# A nanobody against a regulator of ribonuclease activity B domain protein

The target is a regulator of ribonuclease activity B domain-containing protein from Xanthomonadaceae.

Target sequence: MNSLEDIRALFADLREQTDWNVDGPLTWGYYFTDTSRERLKPLADHLAANGYRFVELYATEDNKRYFLHMERIERLRPETLFNRNQQMEALAAEFGVETFDGIDVEGPPG

Starting nanobody, numbered sequentially along the chain: QVQLVESGGGLVQVGGSLRLSCVVSGSGFGVLVVGWYRQAPGKRREMVADIFLGGSTDYAGSVKGRFTISRDNAKKTSYLQMNNVKPEDTGVYYCRLGRRFSYWGQGTQVTVSS

All structures and binding effects here come from a computer model, not from measurement.

## Around the target's D101

The first mutant carries G54N in the binder's CDR2, and predicted binding is sharply reduced. In the starting design, which is the incumbent, the backbone of G54 hydrogen-bonds to target D101. With asparagine there, the model cannot place the nanobody reliably. A local disturbance of the loop is possible, but there are no trustworthy new contacts to explain the loss.

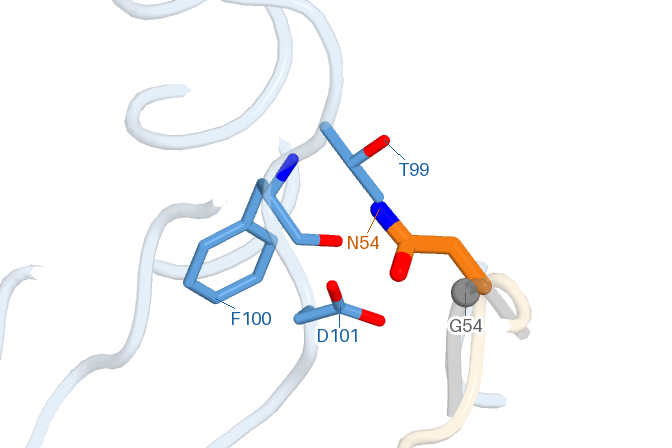
G54N laid onto the incumbent's pose, with the old residue in gray, the new one in orange and target T99, F100 and D101 in blue. These views use one predicted model apiece and draw its polar contacts as dashes; the text follows the consensus of the predictions, so the two can differ.

Combining G30S in CDR1, G55R in CDR2 and Y103D in CDR3 is expected to hurt. The binder's G30 and G55 give up backbone hydrogen bonds to target N2 and D101 respectively, and their replacements only graze the target. The aspartate does not keep the tyrosine's contact with target Q17. Binder R99 gains a backbone bond to target D104, but binder F101 loses its backbone pairing with target V105. The damage cannot be assigned to any one edit.

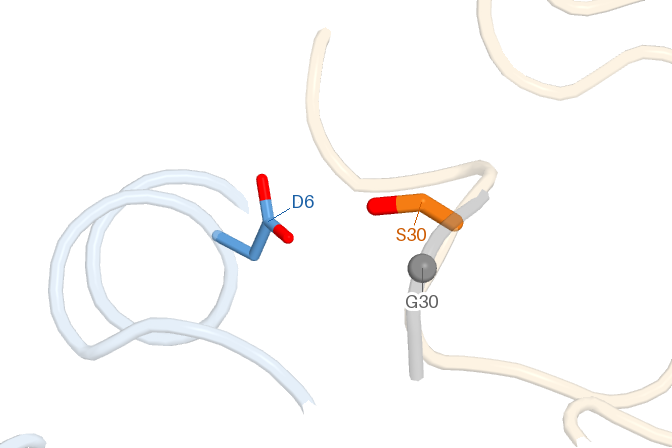
G30S beside target D6.

With S56T in CDR2, predicted binding is improved. Like the serine, the threonine rests against target T33 and F67 and hydrogen-bonds to target D101. It keeps the hydroxyl and adds a methyl group, which may fill the site better or steady the loop, though the unchanged partners leave this uncertain. Elsewhere, binder L32, F101 and Y103 gain contact with target I103, V105 and D13 respectively, while binder V31 leaves target D6. This mutant becomes the incumbent.

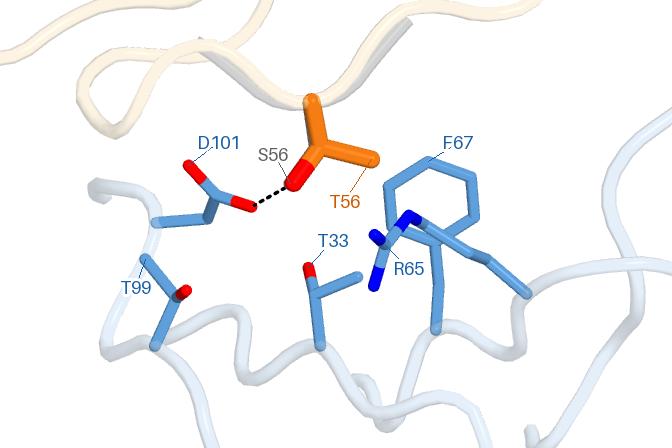
S56T among target T33, R65, F67, T99 and D101.

## Across the target's helix and strands

A mutant with G30N in CDR1, L53V in CDR2 and R99S in CDR3 is more likely to bind, by the model. Where G30 offers only its backbone to target D6 in the helix, N30 lies against that residue and bonds to it through its side chain. V53 preserves the leucine's backbone pairing with target D101 and its contact with G102, and also nestles against D101. Valine favors extended backbones, which may suit this strand-like pairing.

In CDR3, R99 simply leans on target Y31, whereas the small S99 hydrogen-bonds to both Y31 and target D104. Each edit has a plausible benefit, but none is tested alone. All three pass into the new incumbent.

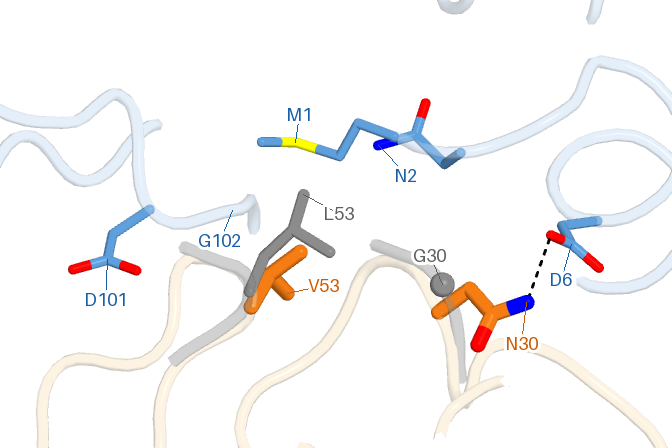
L53V and G30N with target M1, N2, D6, D101 and G102.

Together, S27D in CDR1, F52Y in CDR2 and Y103R in CDR3 are predicted to be very harmful. The incumbent's S27 hydrogen-bonds to target D13 and to the backbone of A9 and L10. Aspartate keeps only a contact with A9, and it brings a negative charge near the acidic D13. Y52 meets the same target residues as the phenylalanine (Y31, F67 and D101), while R103 makes only glancing contact with target Q17. The lost bonds at position 27 are a reasonable suspect, although the other edits may contribute.

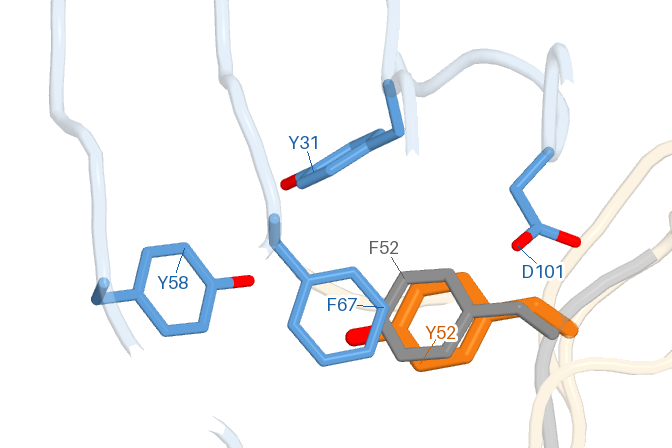
F52Y with target Y31, Y58, F67 and D101.

T56R on its own makes binding much less likely in the model. The threonine fits against target T33 and F67 while bonding to D101, and with arginine no dependable complex emerges. A positive charge might seem a good match for D101, but the site probably needs a short hydroxyl-bearing side chain, as serine and threonine both provide.

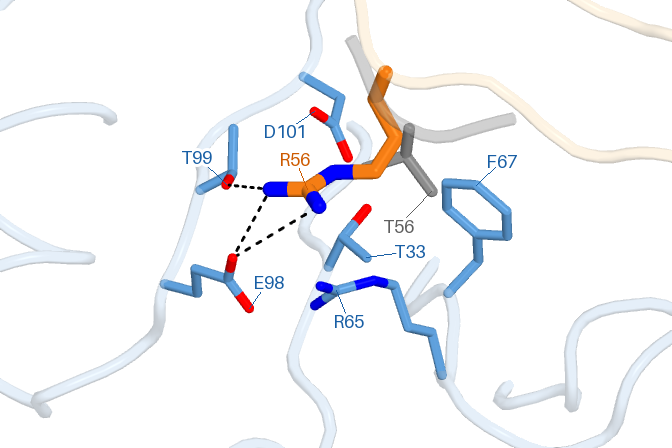
T56R near target T33, R65, F67 and D101.

Predicted binding is also greatly reduced by R100Y in CDR3. The arginine forms salt bridges with target E71, D104 and E106, an acidic cluster on the strands. Tyrosine lies along target D104, V105 and E106 but cannot balance their charge, and binder S99 also loses its bond to target Y31. Contact alone seems a poor substitute for a positive charge here.

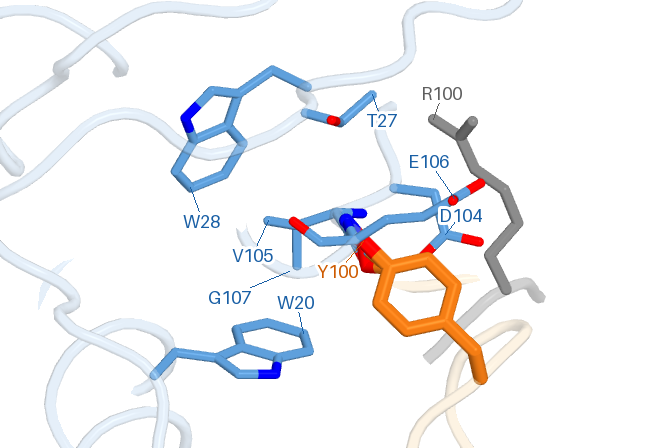
R100Y with target W20, T27, D104, V105 and E106.

## The CDR2 strands and their neighbors

Y59M leaves predicted binding essentially unchanged. Tyrosine and methionine alike only brush target E61, so this CDR2 side chain appears to contribute little to the interface. Neighboring binder D58 picks up contact with target F67 without an evident benefit, and the incumbent keeps its tyrosine.

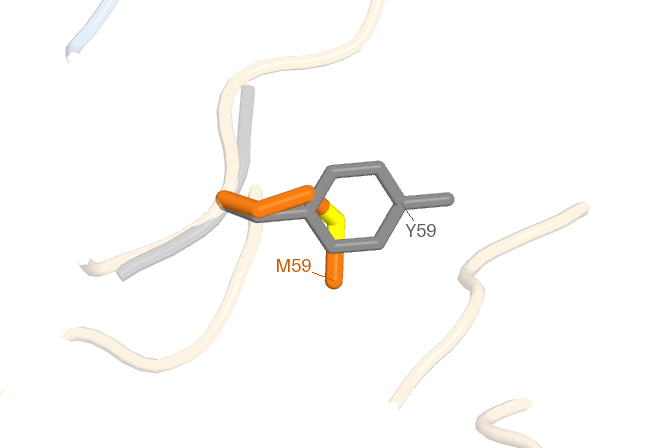
Y59M, with no target residue close enough to be drawn.

One position earlier, D58Y is expected to hurt badly. The binder's aspartate sits against target T60 and hydrogen-bonds to the backbone of E61, in a target loop. The tyrosine reaches the target's own Y58 as well as T60 and F67, but the hydrogen bond is gone. Binder K64 also loses its close contact with target D62, and binder R100 its salt bridge with target D104. The added aromatic contact apparently cannot make up for these polar interactions.

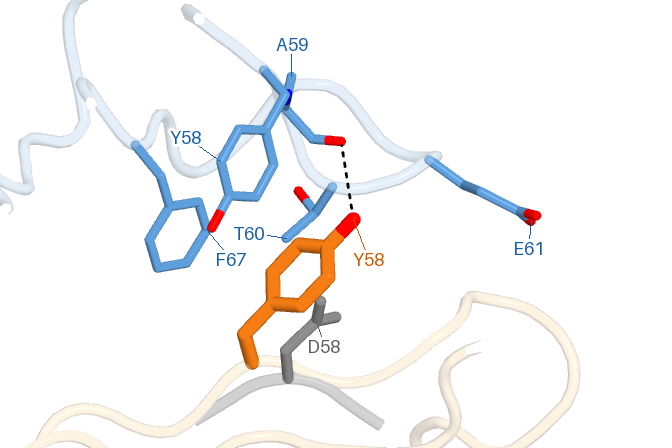
Binder D58Y facing target Y58, T60, E61 and F67.

The V53H mutant is far less likely to bind, by the model. Histidine retains the backbone pairing with target D101, but trades the valine's snug fit against D101 and G102 for contacts and hydrogen bonds with target M1 and N2. Farther away, binder F101 loses its backbone pairing with target V105, and binder S27 its bond to the backbone of target A9. Bonds to a chain end, which is often mobile, may be worth less than a good seat on the strand.

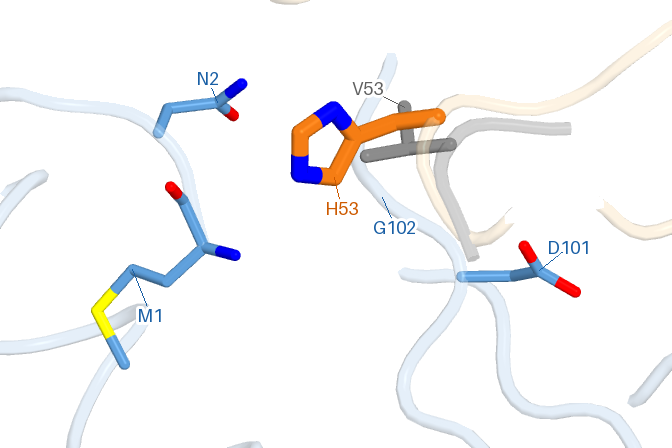
V53H with target M1, N2, D101 and G102.

## Contacts along the target strand from D101 to E106

Predicted binding is severely reduced when N30R and L32V in CDR1 join G54R in CDR2. In the incumbent, these positions bond to target D6, touch target I103 and bond to target D101, respectively. The mutant has no reliable docked arrangement. Long arginines could crowd the interface and valine could fall short of I103, but neither idea is tested separately.

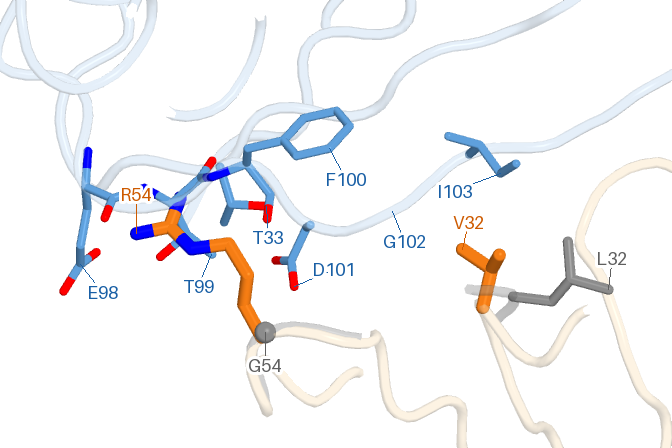
G54R and L32V laid onto the incumbent's pose, near target T33, T99, D101, G102 and I103.

The combination of N30I, V53Y and R100T, with an edit in each CDR, is predicted to be highly harmful. Again the model finds no convincing placement. Isoleucine lacks the amide that bonds to target D6, tyrosine is much bulkier than the valine beside target G102, and threonine offers no charge to the acidic cluster. The result agrees with the single edits at positions 53 and 100, without showing which change matters most.

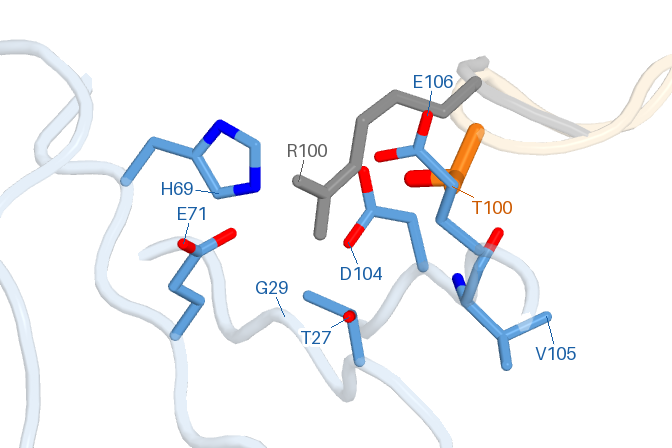
R100T laid onto the incumbent's pose, near target H69, E71, D104 and E106.

Making F52Y, T56R and Y59Q together in CDR2 is expected to hurt a great deal. The incumbent's F52 and T56 both meet target F67 and D101, while its Y59 is peripheral, and the mutant's position on the target is left unresolved. T56R alone has the same effect and could account for this one, so little is learned about the other two edits.

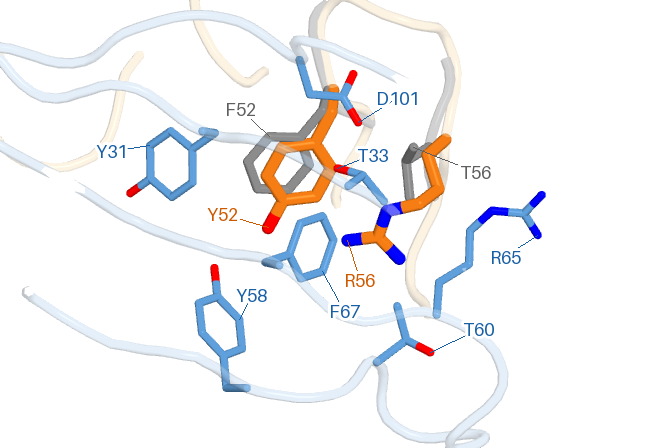
T56R and F52Y laid onto the incumbent's pose, among target Y31, T33, F67 and D101.

F101W in CDR3 is predicted to be harmless, but no real help. The binder's phenylalanine sits against target L14, T18 and W20 and pairs its backbone with target V105. Tryptophan keeps all of this and adds side-chain contact with target Q17 and V105. Losses elsewhere, including the bonds from binder S27 to target A9 and from binder S99 to target Y31, may offset that gain. The site accepts either aromatic residue, and F101 stays.

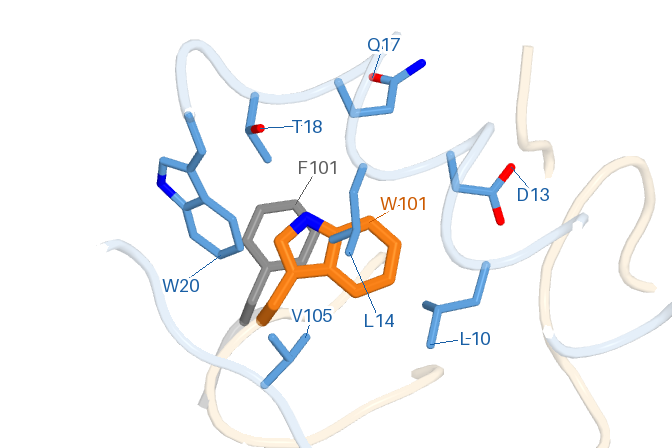
F101W with target L14, Q17, T18, W20 and V105.

## The target loop from T60 to D62

With D58L, predicted binding is reduced. Leucine is close to aspartate in shape and touches target T60 and F67, but its side chain cannot bond to the backbone of target E61. As with tyrosine, binder K64 slips from target D62 and binder R100 loses its salt bridge with target D104. R100 also comes near the like-charged target R53. The result suggests that the aspartate's polarity matters as well as its size.

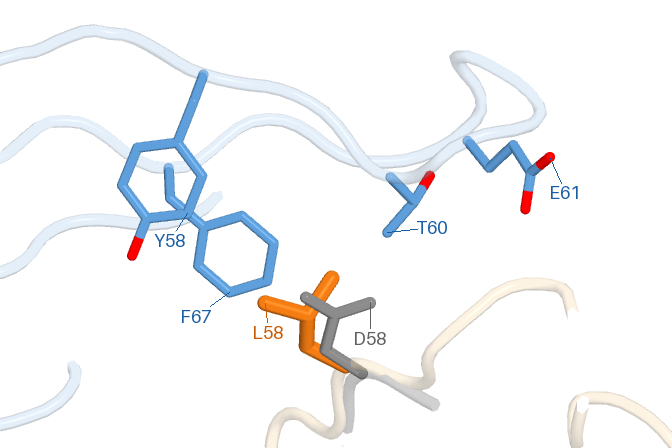
Binder D58L with target Y58, T60, E61 and F67.

D58P makes binding much less likely in the model. Proline touches target F67 but gives up both T60 and the bond to E61, and it may also distort the binder's strand. Binder V53 loses contact with target G102, and binder F101 its backbone pairing with target V105. All three replacements of D58 forfeit the E61 bond, which points to that bond as an anchor.

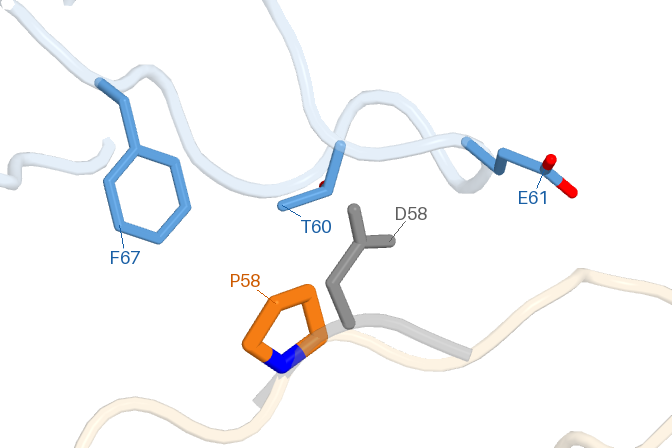
D58P beside target T60, E61 and F67.

## CDR1 and the CDR2 turn

L32F in CDR1 is predicted to be helpful. The leucine rests only on target I103, whereas phenylalanine reaches L10 in the helix and I103, D104 and V105 on the strand. The larger ring probably fills a mostly hydrophobic space between the two. At the binder's N-terminus, Q1 and V2 also gain backbone hydrogen bonds to target D13 and Q17 respectively. This mutant takes over as the incumbent.

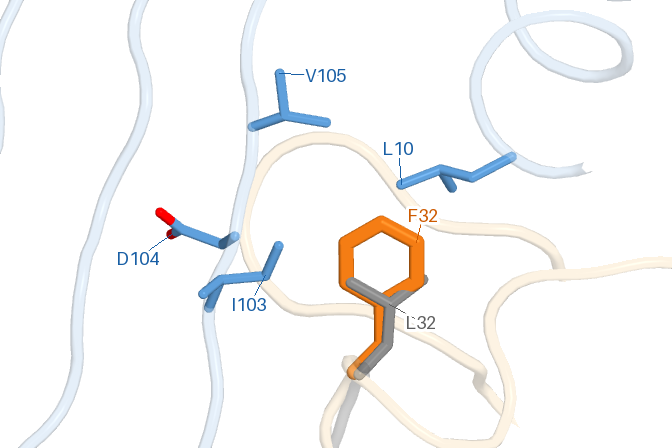
L32F with target L10, I103, D104 and V105.

For S27L, predicted binding is strongly reduced. The serine lies close to target A9 and L10, bonding to their backbone and to D13, while leucine merely touches A9. The new backbone bonds from binder Q1 and V2 disappear too, and a salt bridge gained between binder R100 and target E106 does not compensate. Leucine and aspartate both lose the serine's hydrogen bonds, suggesting that a small hydroxyl suits this face of the helix.

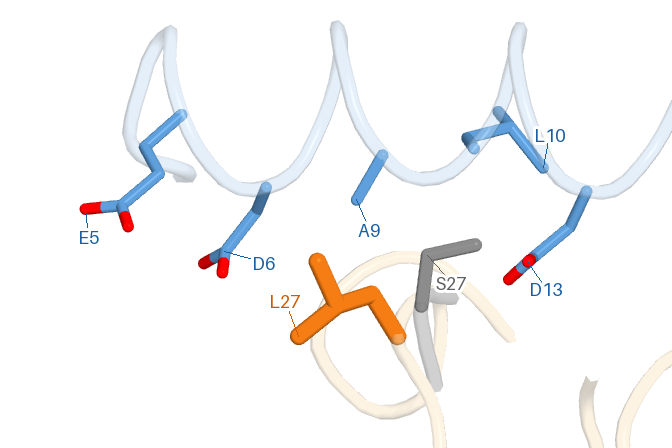
S27L with target D6, A9, L10 and D13.

G54H in CDR2 leaves predicted binding about the same. Histidine preserves the glycine's backbone bond to target D101 and adds contact with target T99 and D101. Position 54 can therefore hold a side chain, at least in this incumbent. The contacts do not explain why asparagine fares so much worse in the starting design. The incumbent retains G54.

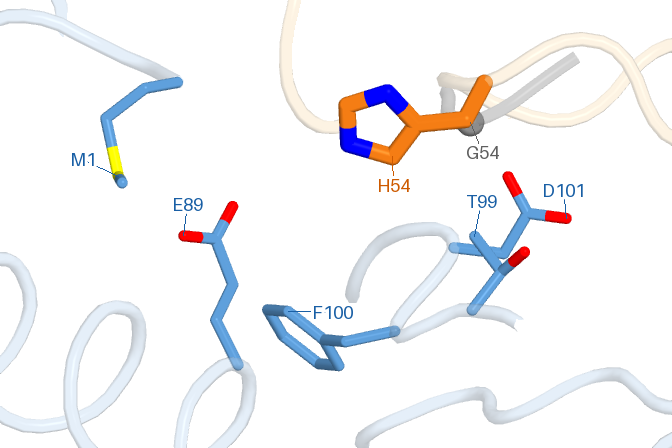
G54H near target T99, F100 and D101.

## What this target wants from a binder

The best design carries G30N, L32F, L53V, S56T and R99S. The model places it confidently, and its predicted binding is greatly improved over the start.

Final sequence: QVQLVESGGGLVQVGGSLRLSCVVSGSGFNVFVVGWYRQAPGKRREMVADIFVGGTTDYAGSVKGRFTISRDNAKKTSYLQMNNVKPEDTGVYYCRLGSRFSYWGQGTQVTVSS

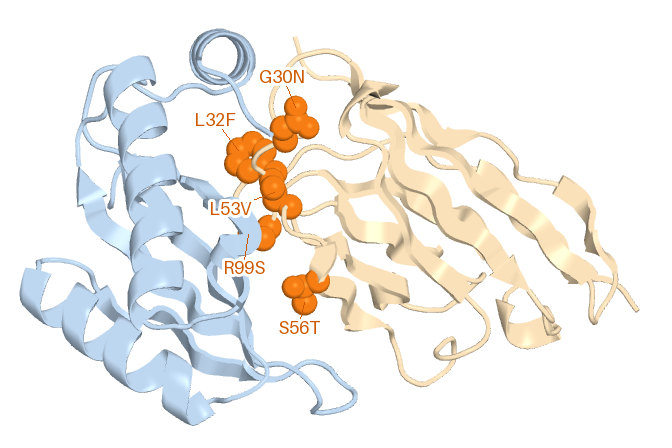
The final complex, with the target in pale blue, the binder in pale orange and the side chains that differ from the start as orange spheres.

Against the target's helix, the predictions favor a small hydrogen-bonding serine at binder position 27 and a phenylalanine at 32 that spans the gap to the strand. Binder position 101 takes phenylalanine or tryptophan beside target L14 and W20, with its backbone paired to target V105.

Around target D101, they favor a compact CDR2 that keeps its backbone bonds, with valine at 53 and threonine at 56. Binder F52 covers target Y31 and F67, though it is never varied alone. The polar anchors are binder D58, bonded to the backbone of target E61, and binder R100, whose positive charge meets the acidic cluster. Binder N30 and S99 add hydrogen bonds, but their support, like part of that for V53, comes from a combined mutant.

The predictions argue against arginine at binder position 56, histidine at 53, asparagine at 54, and nonpolar or aromatic replacements for S27, D58 and R100. Methionine at 59 and histidine at 54 are tolerated without gain. On this surface, extra bulk is expected to help where it fills hydrophobic space and leaves the hydrogen bonds and salt bridges largely intact.